The target is the bacterial prophage CP4-57 regulatory protein AlpA: MSKVTSATGRHTSNTNAGTHTIARLPTAQAESGYSRSTIYLRMSQGLWTQQIRLGPRCIGWPASEISALNAARIAGKTDEEIRALVVKLEAARKSAA

The starting minibinder is: SPSPEAVRVAAELYLELSAAKRAGDTVMYRKVGRTLKALAEDDPDAVKAGFPVFKRIMKALGQ

Modelled complex:
């Protein structure tokens, strides 16, 4: 079943709800296999995307970004390749606006 | 009390922040700064305890 959406106008009626899930810190840990401490260190090193602030004391990361970072690790990408991926993922956030 | 690992992360973030400032790396400085602020909100005791560890490491490095 292809999920190619209609070519007409805005795709606001597109149902990709599962791809817009935002993971809070416990979920990001579970999905990545990293400790809380490791996620913070990787953020500072450019190896993890910066958090999205969802409200007071409420941060998370798009689940799609976690999946992409996991795939890069599974594929054996170097730290420099992962840093480049992080830049692309963060830039893509602006397009989603 | 904060875990030793969380204290080490805080100290490492301070070291990275200091290094970025000395290098004039504004992009990295902001990225590490945002990360340190996130940790401070999540675990303020770790950040508080990490600062003297960072200072001790800086002294040992002659900086």
């Amino acid at each position: 079943m292809s999920k190619v959406t209609s070519a007409t106008g805005r795709h606001t009626s597109n149902t990709n709800a599962g791809t817009h899930t935002i993971a809070r810190l416990p979920t990001a840990q579970a999905e990545s296999g990293y400790s809380r401490s490791t996620i913070y260190l990787r953020m500072s090193q450019g190896l993890w995307t910066q958090q999205i602030r969802l409200g007071p004391r409420c941060i998370g990361w798009p689940a799609s970004e976690i999946s992409a970072l996991n795939a890069a690790r599974i594929a054996g990408k170097t730290d420099e390749e992962i840093r480049a991926l992080v830049v692309k993922l963060e830039a893509a956030r602006k397009s989603a606006a | 009390s904060p875990s030793p690992e969380a204290v080490r992360v805080a100290a490492e973030l301070y070291l990275e922040l200091s290094a970025a400032k000395r290098a004039g790396d504004t992009v990295m400085y902001r990225k590490v700064g945002r990360t340190l602020k996130a940790l401070a909100e999540d675990d303020p005791d770790a950040v508080k305890a990490g600062f003297p560890v960072f200072k001790r490491i800086m002294k040992a490095l002659g900086q």

The site centers on a target helix running through Arg36, Tyr40, Leu41 and Ser44, together with the following loop and strand, which carry Gln50, Gln51 and Arg53. The binder meets it with its first two helices. Every structure and outcome here comes from computational prediction, not from laboratory measurement.

Each variant makes one substitution in the incumbent, the best design so far, and is carried forward only if it ranks higher.

Problem. Binder Leu39, in helix 2, rests against target Tyr40. Assess whether L39F is likely to gain or lose affinity.

Solution. A large gain is predicted, and L39F becomes the incumbent. Phe39 also meets Tyr40, and its ring probably fits the tyrosine better than a branched chain does. Elsewhere, binder Glu5 gains hydrogen bonds to target Ser35 and Thr38, while target Ser44 trades contact with binder Thr35 for binder Leu13.

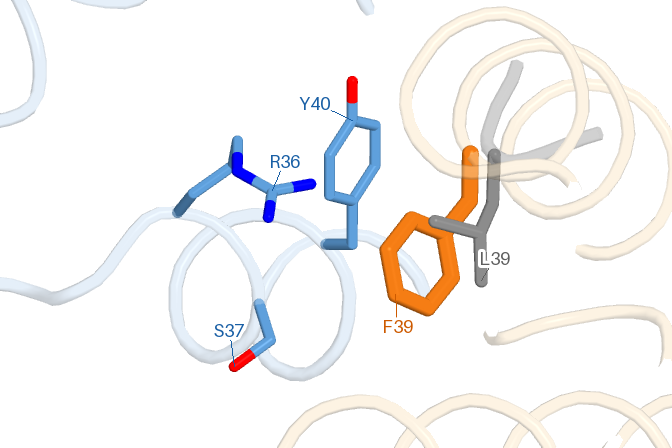
L39F, with the old side chain gray, the new one orange, and target Arg36, Ser37 and Tyr40 blue. In every panel, a dashed line is a polar contact in that particular model; the text counts only contacts that most of the models share.

Problem. Binder Phe39 now lies against target Tyr40. Would F39E be preferred over the incumbent for engaging the target?

Solution. No, the incumbent is predicted to bind far better. The variant cannot be placed reliably on the target. Glutamate likely puts a charge where Tyr40 needs a nonpolar partner.

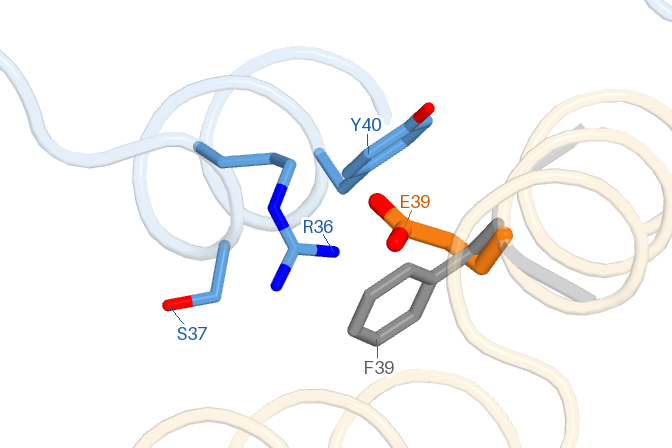
F39E laid onto the earlier design's pose, with target Arg36, Ser37 and Tyr40.

Problem. In the incumbent, binder Lys31 of helix 2 touches target Gln50 and forms a salt bridge with target Glu90. Does K31Y improve binding?

Solution. No, predicted binding is worse. Tyr31 settles against target Gly46, and contacts shift elsewhere, with binder Glu5 losing its hydrogen bonds to target Ser35 and Thr38. Giving up the charge pair probably contributes.

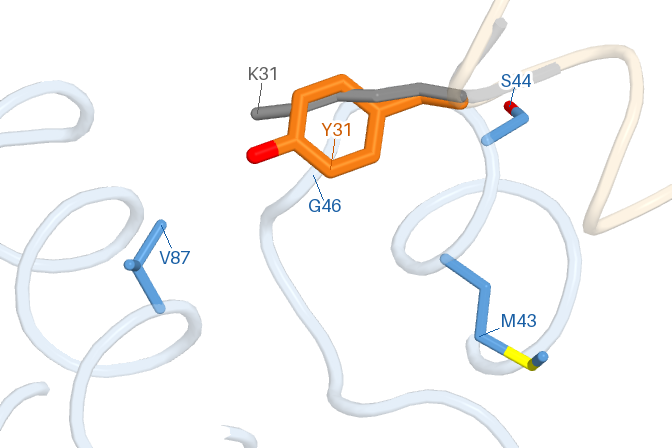
K31Y, with the old binder laid onto the new pose, beside target Met43, Ser44, Gly46 and Val87.

Problem. Binder Lys31 reaches target Gln50 and Glu90. Does K31L impair binding?

Solution. Yes, binding is predicted to suffer. Leu31 touches target Ser44 and Gln50 but cannot pair with Glu90. As with tyrosine, neutral contact seems a poor exchange for the salt bridge.

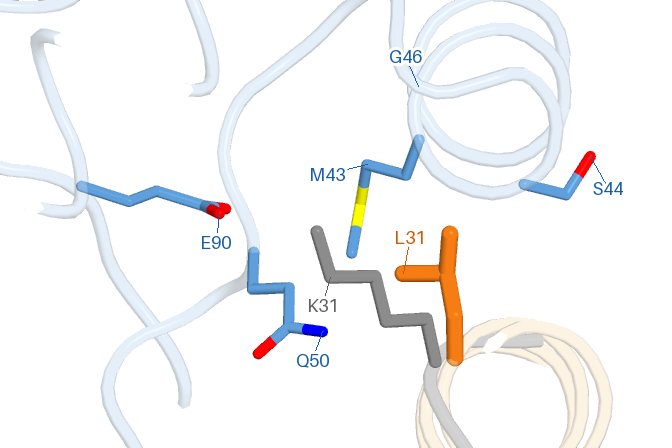
K31L among target Met43, Ser44, Gly46, Gln50 and Glu90.

Problem. Binder Asp42, in helix 2, sits against target Arg36 and Tyr40, with a salt bridge to the former and a hydrogen bond to the latter. Classify D42N as better, worse or tied.

Solution. Worse, by a wide predicted margin, and no dependable complex emerges. Asparagine has nearly the shape of aspartate, which suggests that the negative charge is what matters.

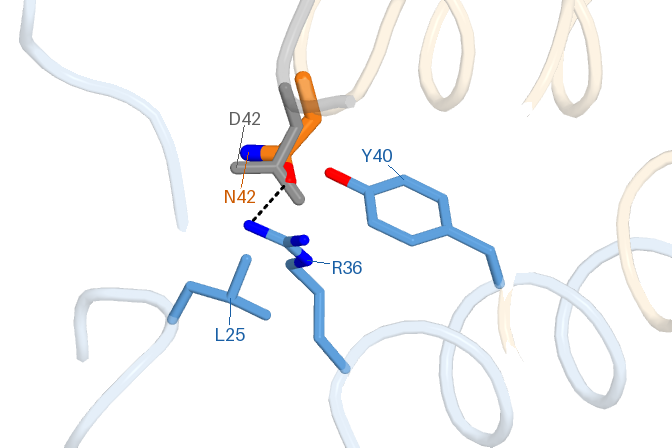
D42N near target Leu25, Arg36 and Tyr40.

Problem. Binder Asp42 bonds to target Arg36 and Tyr40 through its carboxylate. Is D42S predicted to improve on the incumbent?

Solution. No, it is a large step backward. Ser42 hydrogen-bonds to Arg36 and still touches Tyr40, but the salt bridge and the bond to the tyrosine are gone. A small neutral hydroxyl apparently cannot stand in for the acid.

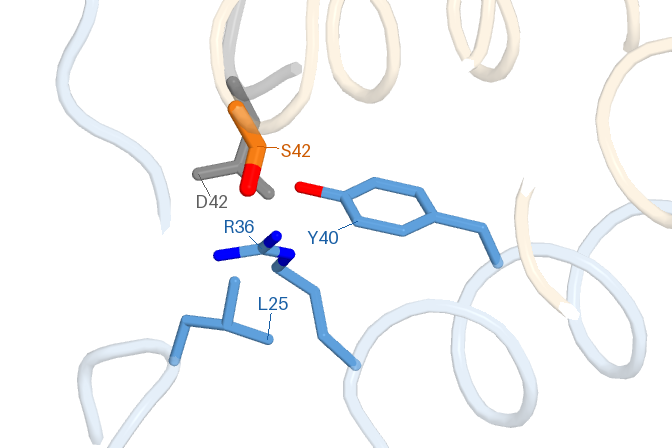
D42S beside target Leu25, Arg36 and Tyr40.

Problem. Binder Glu41, in helix 2, forms a salt bridge with target Arg53 and contacts target Arg57. Assess whether E41Q is likely to gain or lose affinity.

Solution. It is expected to lose affinity. Gln41 only grazes target Pro56 and Arg57, and binder Leu13 and Val32 lose touch with target Ser44. Since size hardly changes, this basic patch probably favors the charge.

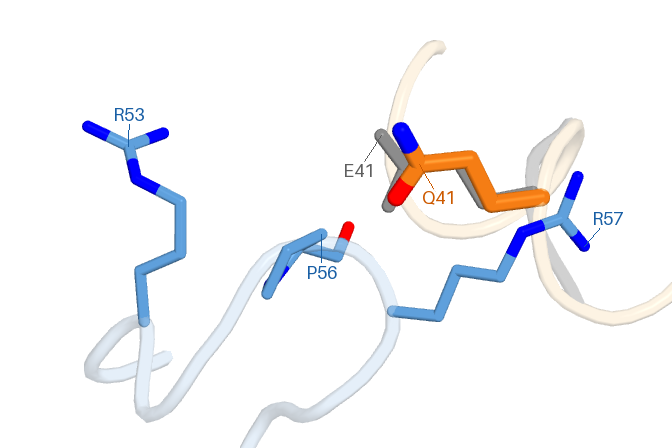
E41Q with target Arg53, Pro56 and Arg57.

Problem. Binder Val32, in helix 2, leans on target Ser44. Would V32S be preferred over the incumbent?

Solution. No, the incumbent is predicted to bind better. Ser32 scarcely reaches Ser44, and binder Arg34 loses a hydrogen bond to target Gln50. Valine's nonpolar bulk may help seat the helix.

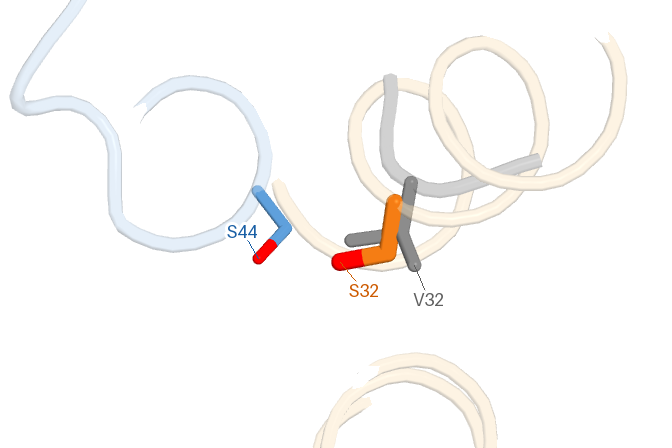
V32S opposite target Ser44.

Problem. Binder Leu13, in helix 1, also contacts target Ser44. Does L13K make binding stronger?

Solution. No, predicted binding is far worse. The variant's placement is too uncertain for contacts to be read. One plausible cost is burying a charge between the two proteins.

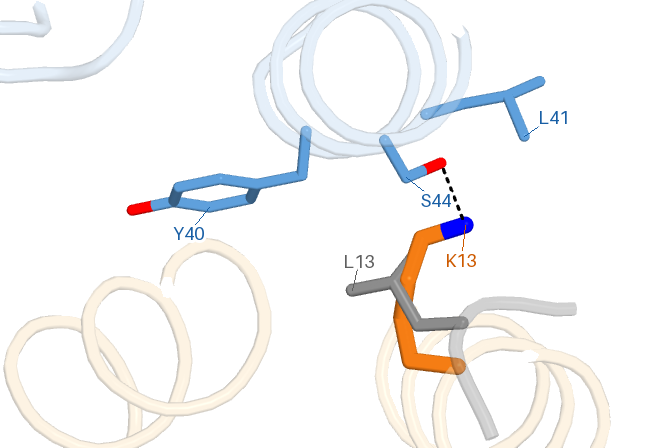
L13K near target Tyr40, Leu41 and Ser44.

Problem. Binder Lys31 touches target Gln50 and pairs with target Glu90. Does K31R impair binding?

Solution. No, it improves predicted binding, and the incumbent becomes L39F/K31R. Arg31 keeps those interactions, touches target Gly46 and hydrogen-bonds to the backbone of target Met43 and Trp48. Its broad guanidinium group likely helps by retaining the charge while reaching backbone carbonyls. Nearby contacts also shift, including a new hydrogen bond from binder Glu16 to target Gln45.

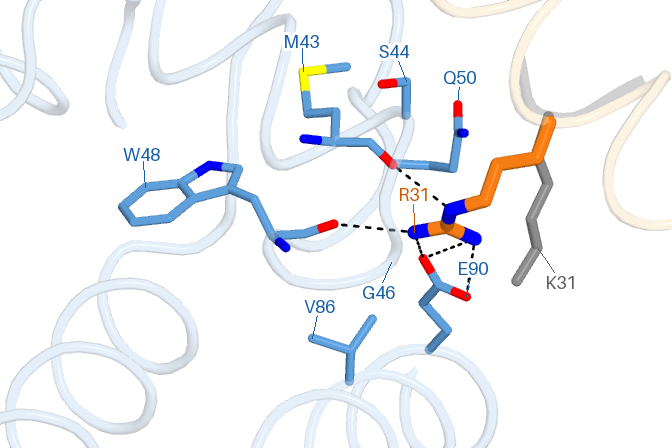
K31R among target Met43, Gly46, Trp48, Gln50 and Glu90.

Problem. Binder Arg31 engages target Glu90 and the backbone of target Met43 and Trp48. Classify R31T as better, worse or tied.

Solution. Far worse, by prediction. Thr31 merely brushes target Met43 and Gln50. It is uncharged and presumably too short to reach the backbone, so it gives up the salt bridge and the hydrogen bonds together.

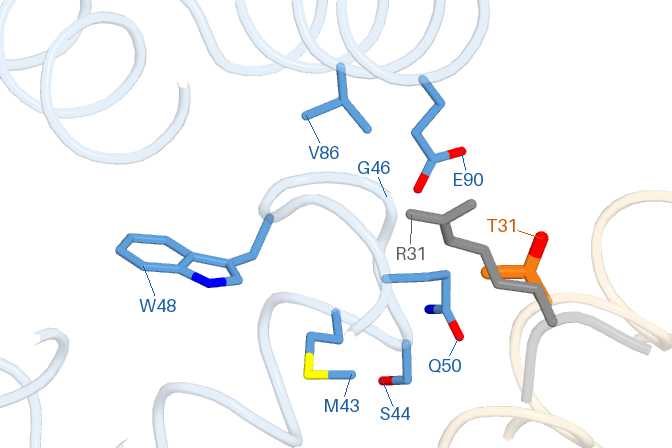
R31T with target Met43, Gly46, Trp48, Gln50 and Glu90.

Problem. Binder Asp42 retains its bonds to target Arg36 and Tyr40 in this incumbent. Is D42F predicted to be an improvement?

Solution. No, it is a major setback. Phe42 lies against target Arg57 and Ile59 instead, and binder Leu13 parts from target Leu41 and Ser44. The ring's new contacts seem unable to repay the lost polar bonds.

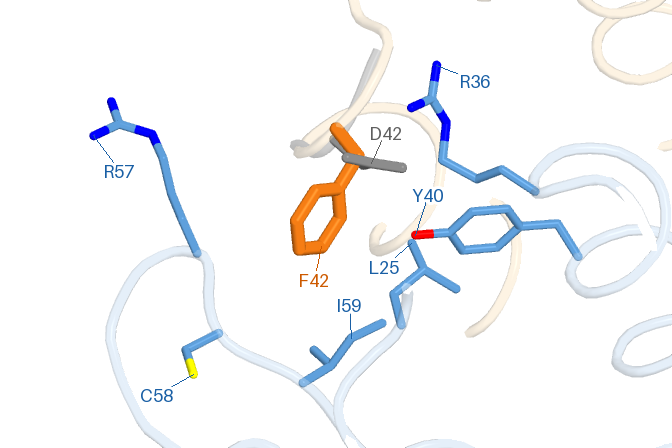
D42F among target Arg36, Tyr40, Arg57 and Ile59.

Problem. Binder Ala38, in helix 2, makes only glancing contact with target Tyr40 and Gln51. Assess whether A38N is likely to gain or lose affinity.

Solution. A loss is predicted. Asn38 meets Gln51 more fully and nothing changes elsewhere, so the contacts do not explain the result. Asparagine's weaker tendency to form helices may play a part.

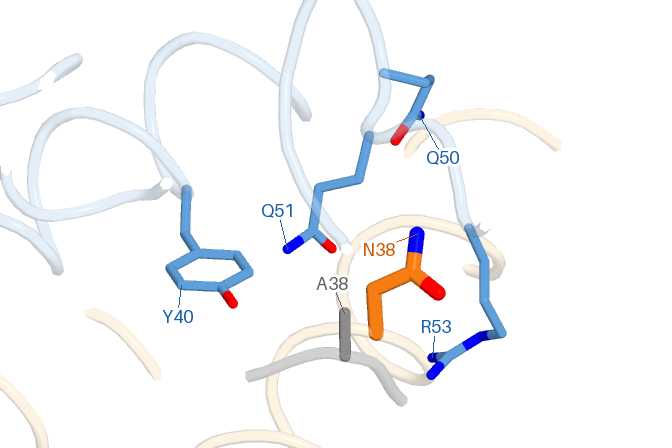
A38N beside target Tyr40, Gln50, Gln51 and Arg53.

Problem. Binder Glu16, in helix 1, hydrogen-bonds to target Ser44 and Gln45. Would E16L be preferred over the incumbent?

Solution. No, they are predicted to bind about equally. Leu16 only skims those residues. The lost hydrogen bonds may be worth little because water can satisfy the same groups.

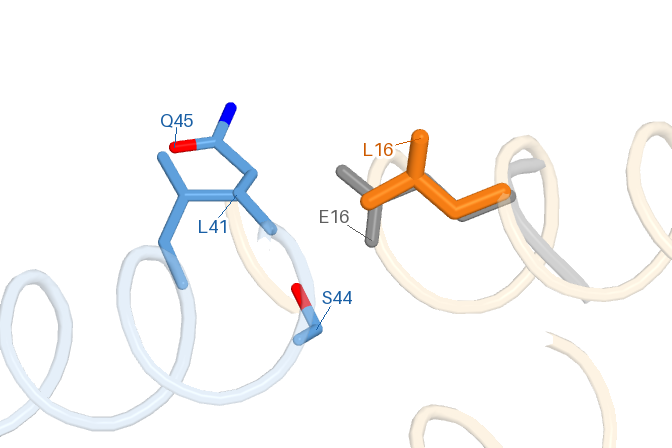
E16L near target Leu41, Ser44 and Gln45.

Problem. Binder Glu16 offers an acidic group to target Ser44 and Gln45. Does E16R strengthen binding?

Solution. No, predicted binding stays about the same. Arg16 rests against the same residues without the hydrogen bonds. With acidic, nonpolar and basic side chains ranking alike, this position appears permissive.

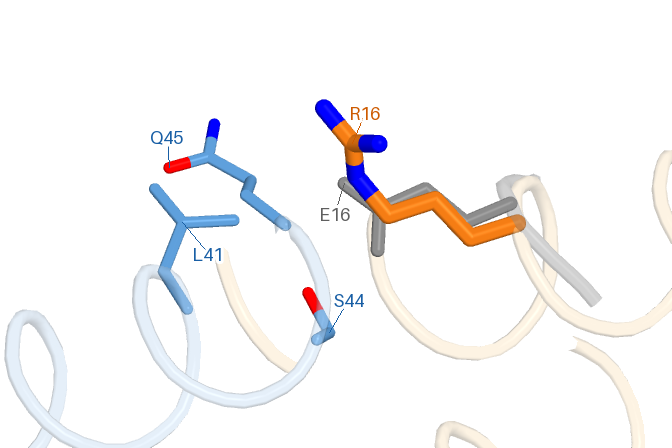
E16R with target Leu41, Ser44 and Gln45.

Problem. Binder Glu12, in helix 1, lies against target Leu41. Does E12I impair binding?

Solution. No, predicted binding is left essentially intact, and the incumbent stays. Ile12 also touches Leu41, which suggests that the carbon portion of either side chain is enough.

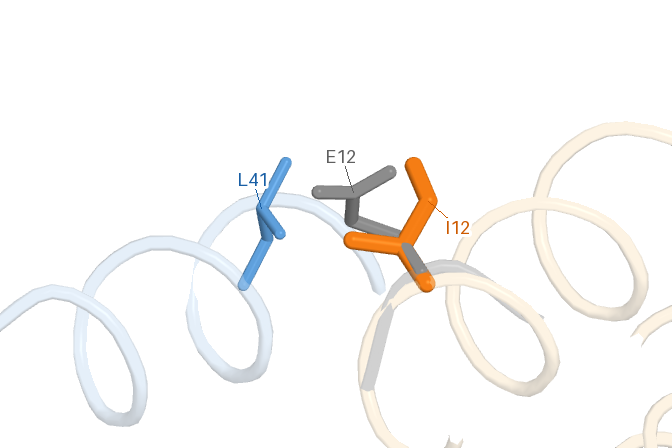
E12I opposite target Leu41.

Problem. Binder Thr35, in helix 2, nestles among target Tyr40, Met43 and Ser44 and hydrogen-bonds to target Gln50. Classify T35Q as better, worse or tied.

Solution. Worse, with a large predicted loss. Gln35 keeps the Gln50 bond and adds another to target Gln51, but it leaves Tyr40, and binder Leu13 leaves Ser44. Other contacts form nearby, so the explanation is incomplete. The longer side chain may disturb a close fit.

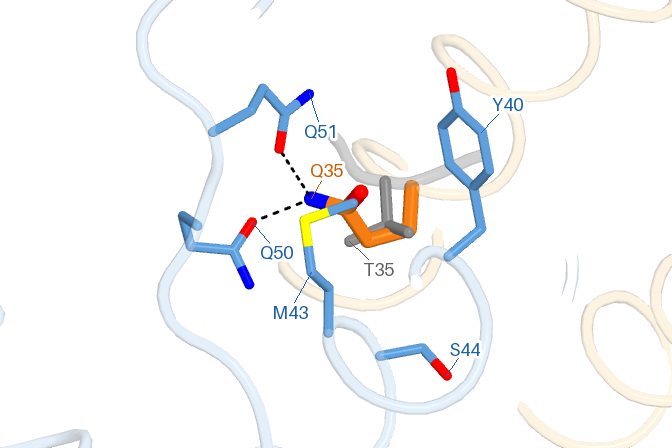
T35Q among target Tyr40, Met43, Ser44, Gln50 and Gln51.

Problem. Binder Asp42 pairs with target Arg36 and hydrogen-bonds to target Tyr40. Is D42W predicted to improve on the incumbent?

Solution. No, it falls far behind. Trp42 touches target Leu25 and Tyr40 and even hydrogen-bonds to the tyrosine, while binder Leu13 loses its target contacts. Every replacement tried here lacks the salt bridge to Arg36, the likeliest common cause.

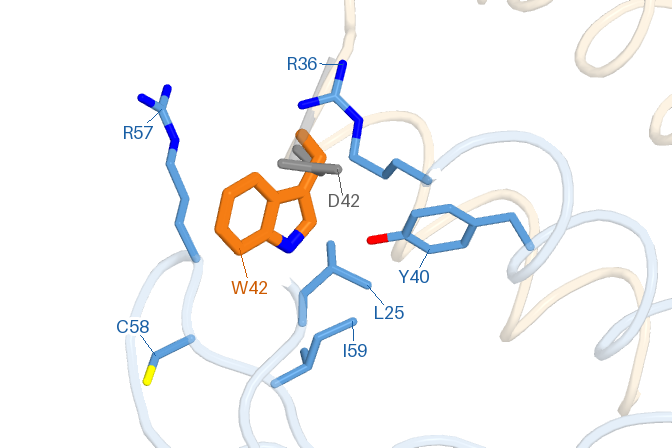
D42W beside target Leu25, Arg36, Tyr40 and Arg57.

Problem. Binder Phe39 sets its ring against target Tyr40. Assess whether F39D is likely to gain or lose affinity.

Solution. A large loss is expected, and the prediction settles on no trustworthy arrangement. Like glutamate, aspartate removes the ring and probably leaves a charge poorly solvated beside Tyr40.

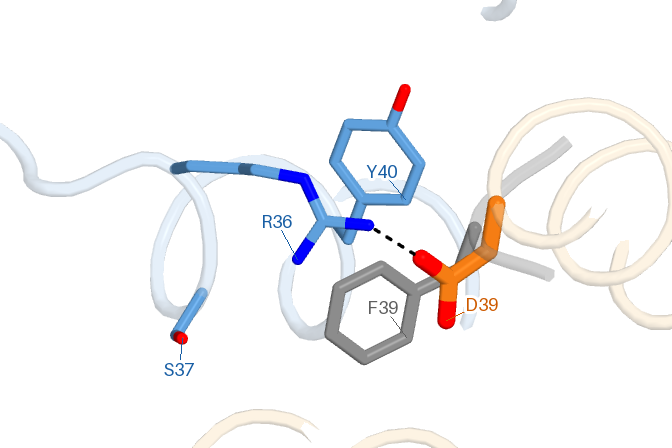
F39D laid onto the earlier design's pose, with target Arg36, Ser37 and Tyr40.

The best design overall is L39F/K31R, which ranks far above the start and has a confidently predicted interface: SPSPEAVRVAAELYLELSAAKRAGDTVMYRRVGRTLKAFAEDDPDAVKAGFPVFKRIMKALGQ

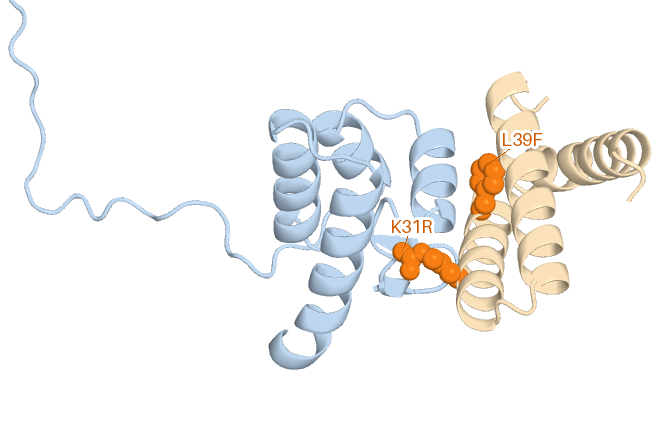
The final complex, with the target pale blue, the binder pale orange and the L39F/K31R side chains as orange spheres.

The predictions favor a binder whose second helix surrounds target Tyr40 and matches the charges around it. On that helix, position 39 does best with phenylalanine against the tyrosine, and position 42 with aspartate linking it to target Arg36. Position 41 favors glutamate facing target Arg53, and position 31 favors arginine, which reaches target Glu90 and the nearby backbone. Compact residues suit the spaces between: valine at 32, threonine at 35 and alanine at 38. On the binder's first helix, leucine is favored at 13, while positions 12 and 16 tolerate the changes tried.

The changes to avoid in the binder are acids at 39, lysine at 13, loss of charge at 31, 41 or 42, serine at 32, and larger amide side chains at 35 or 38. Where a variant trades one of its salt bridges for new surface contact, predicted binding falls.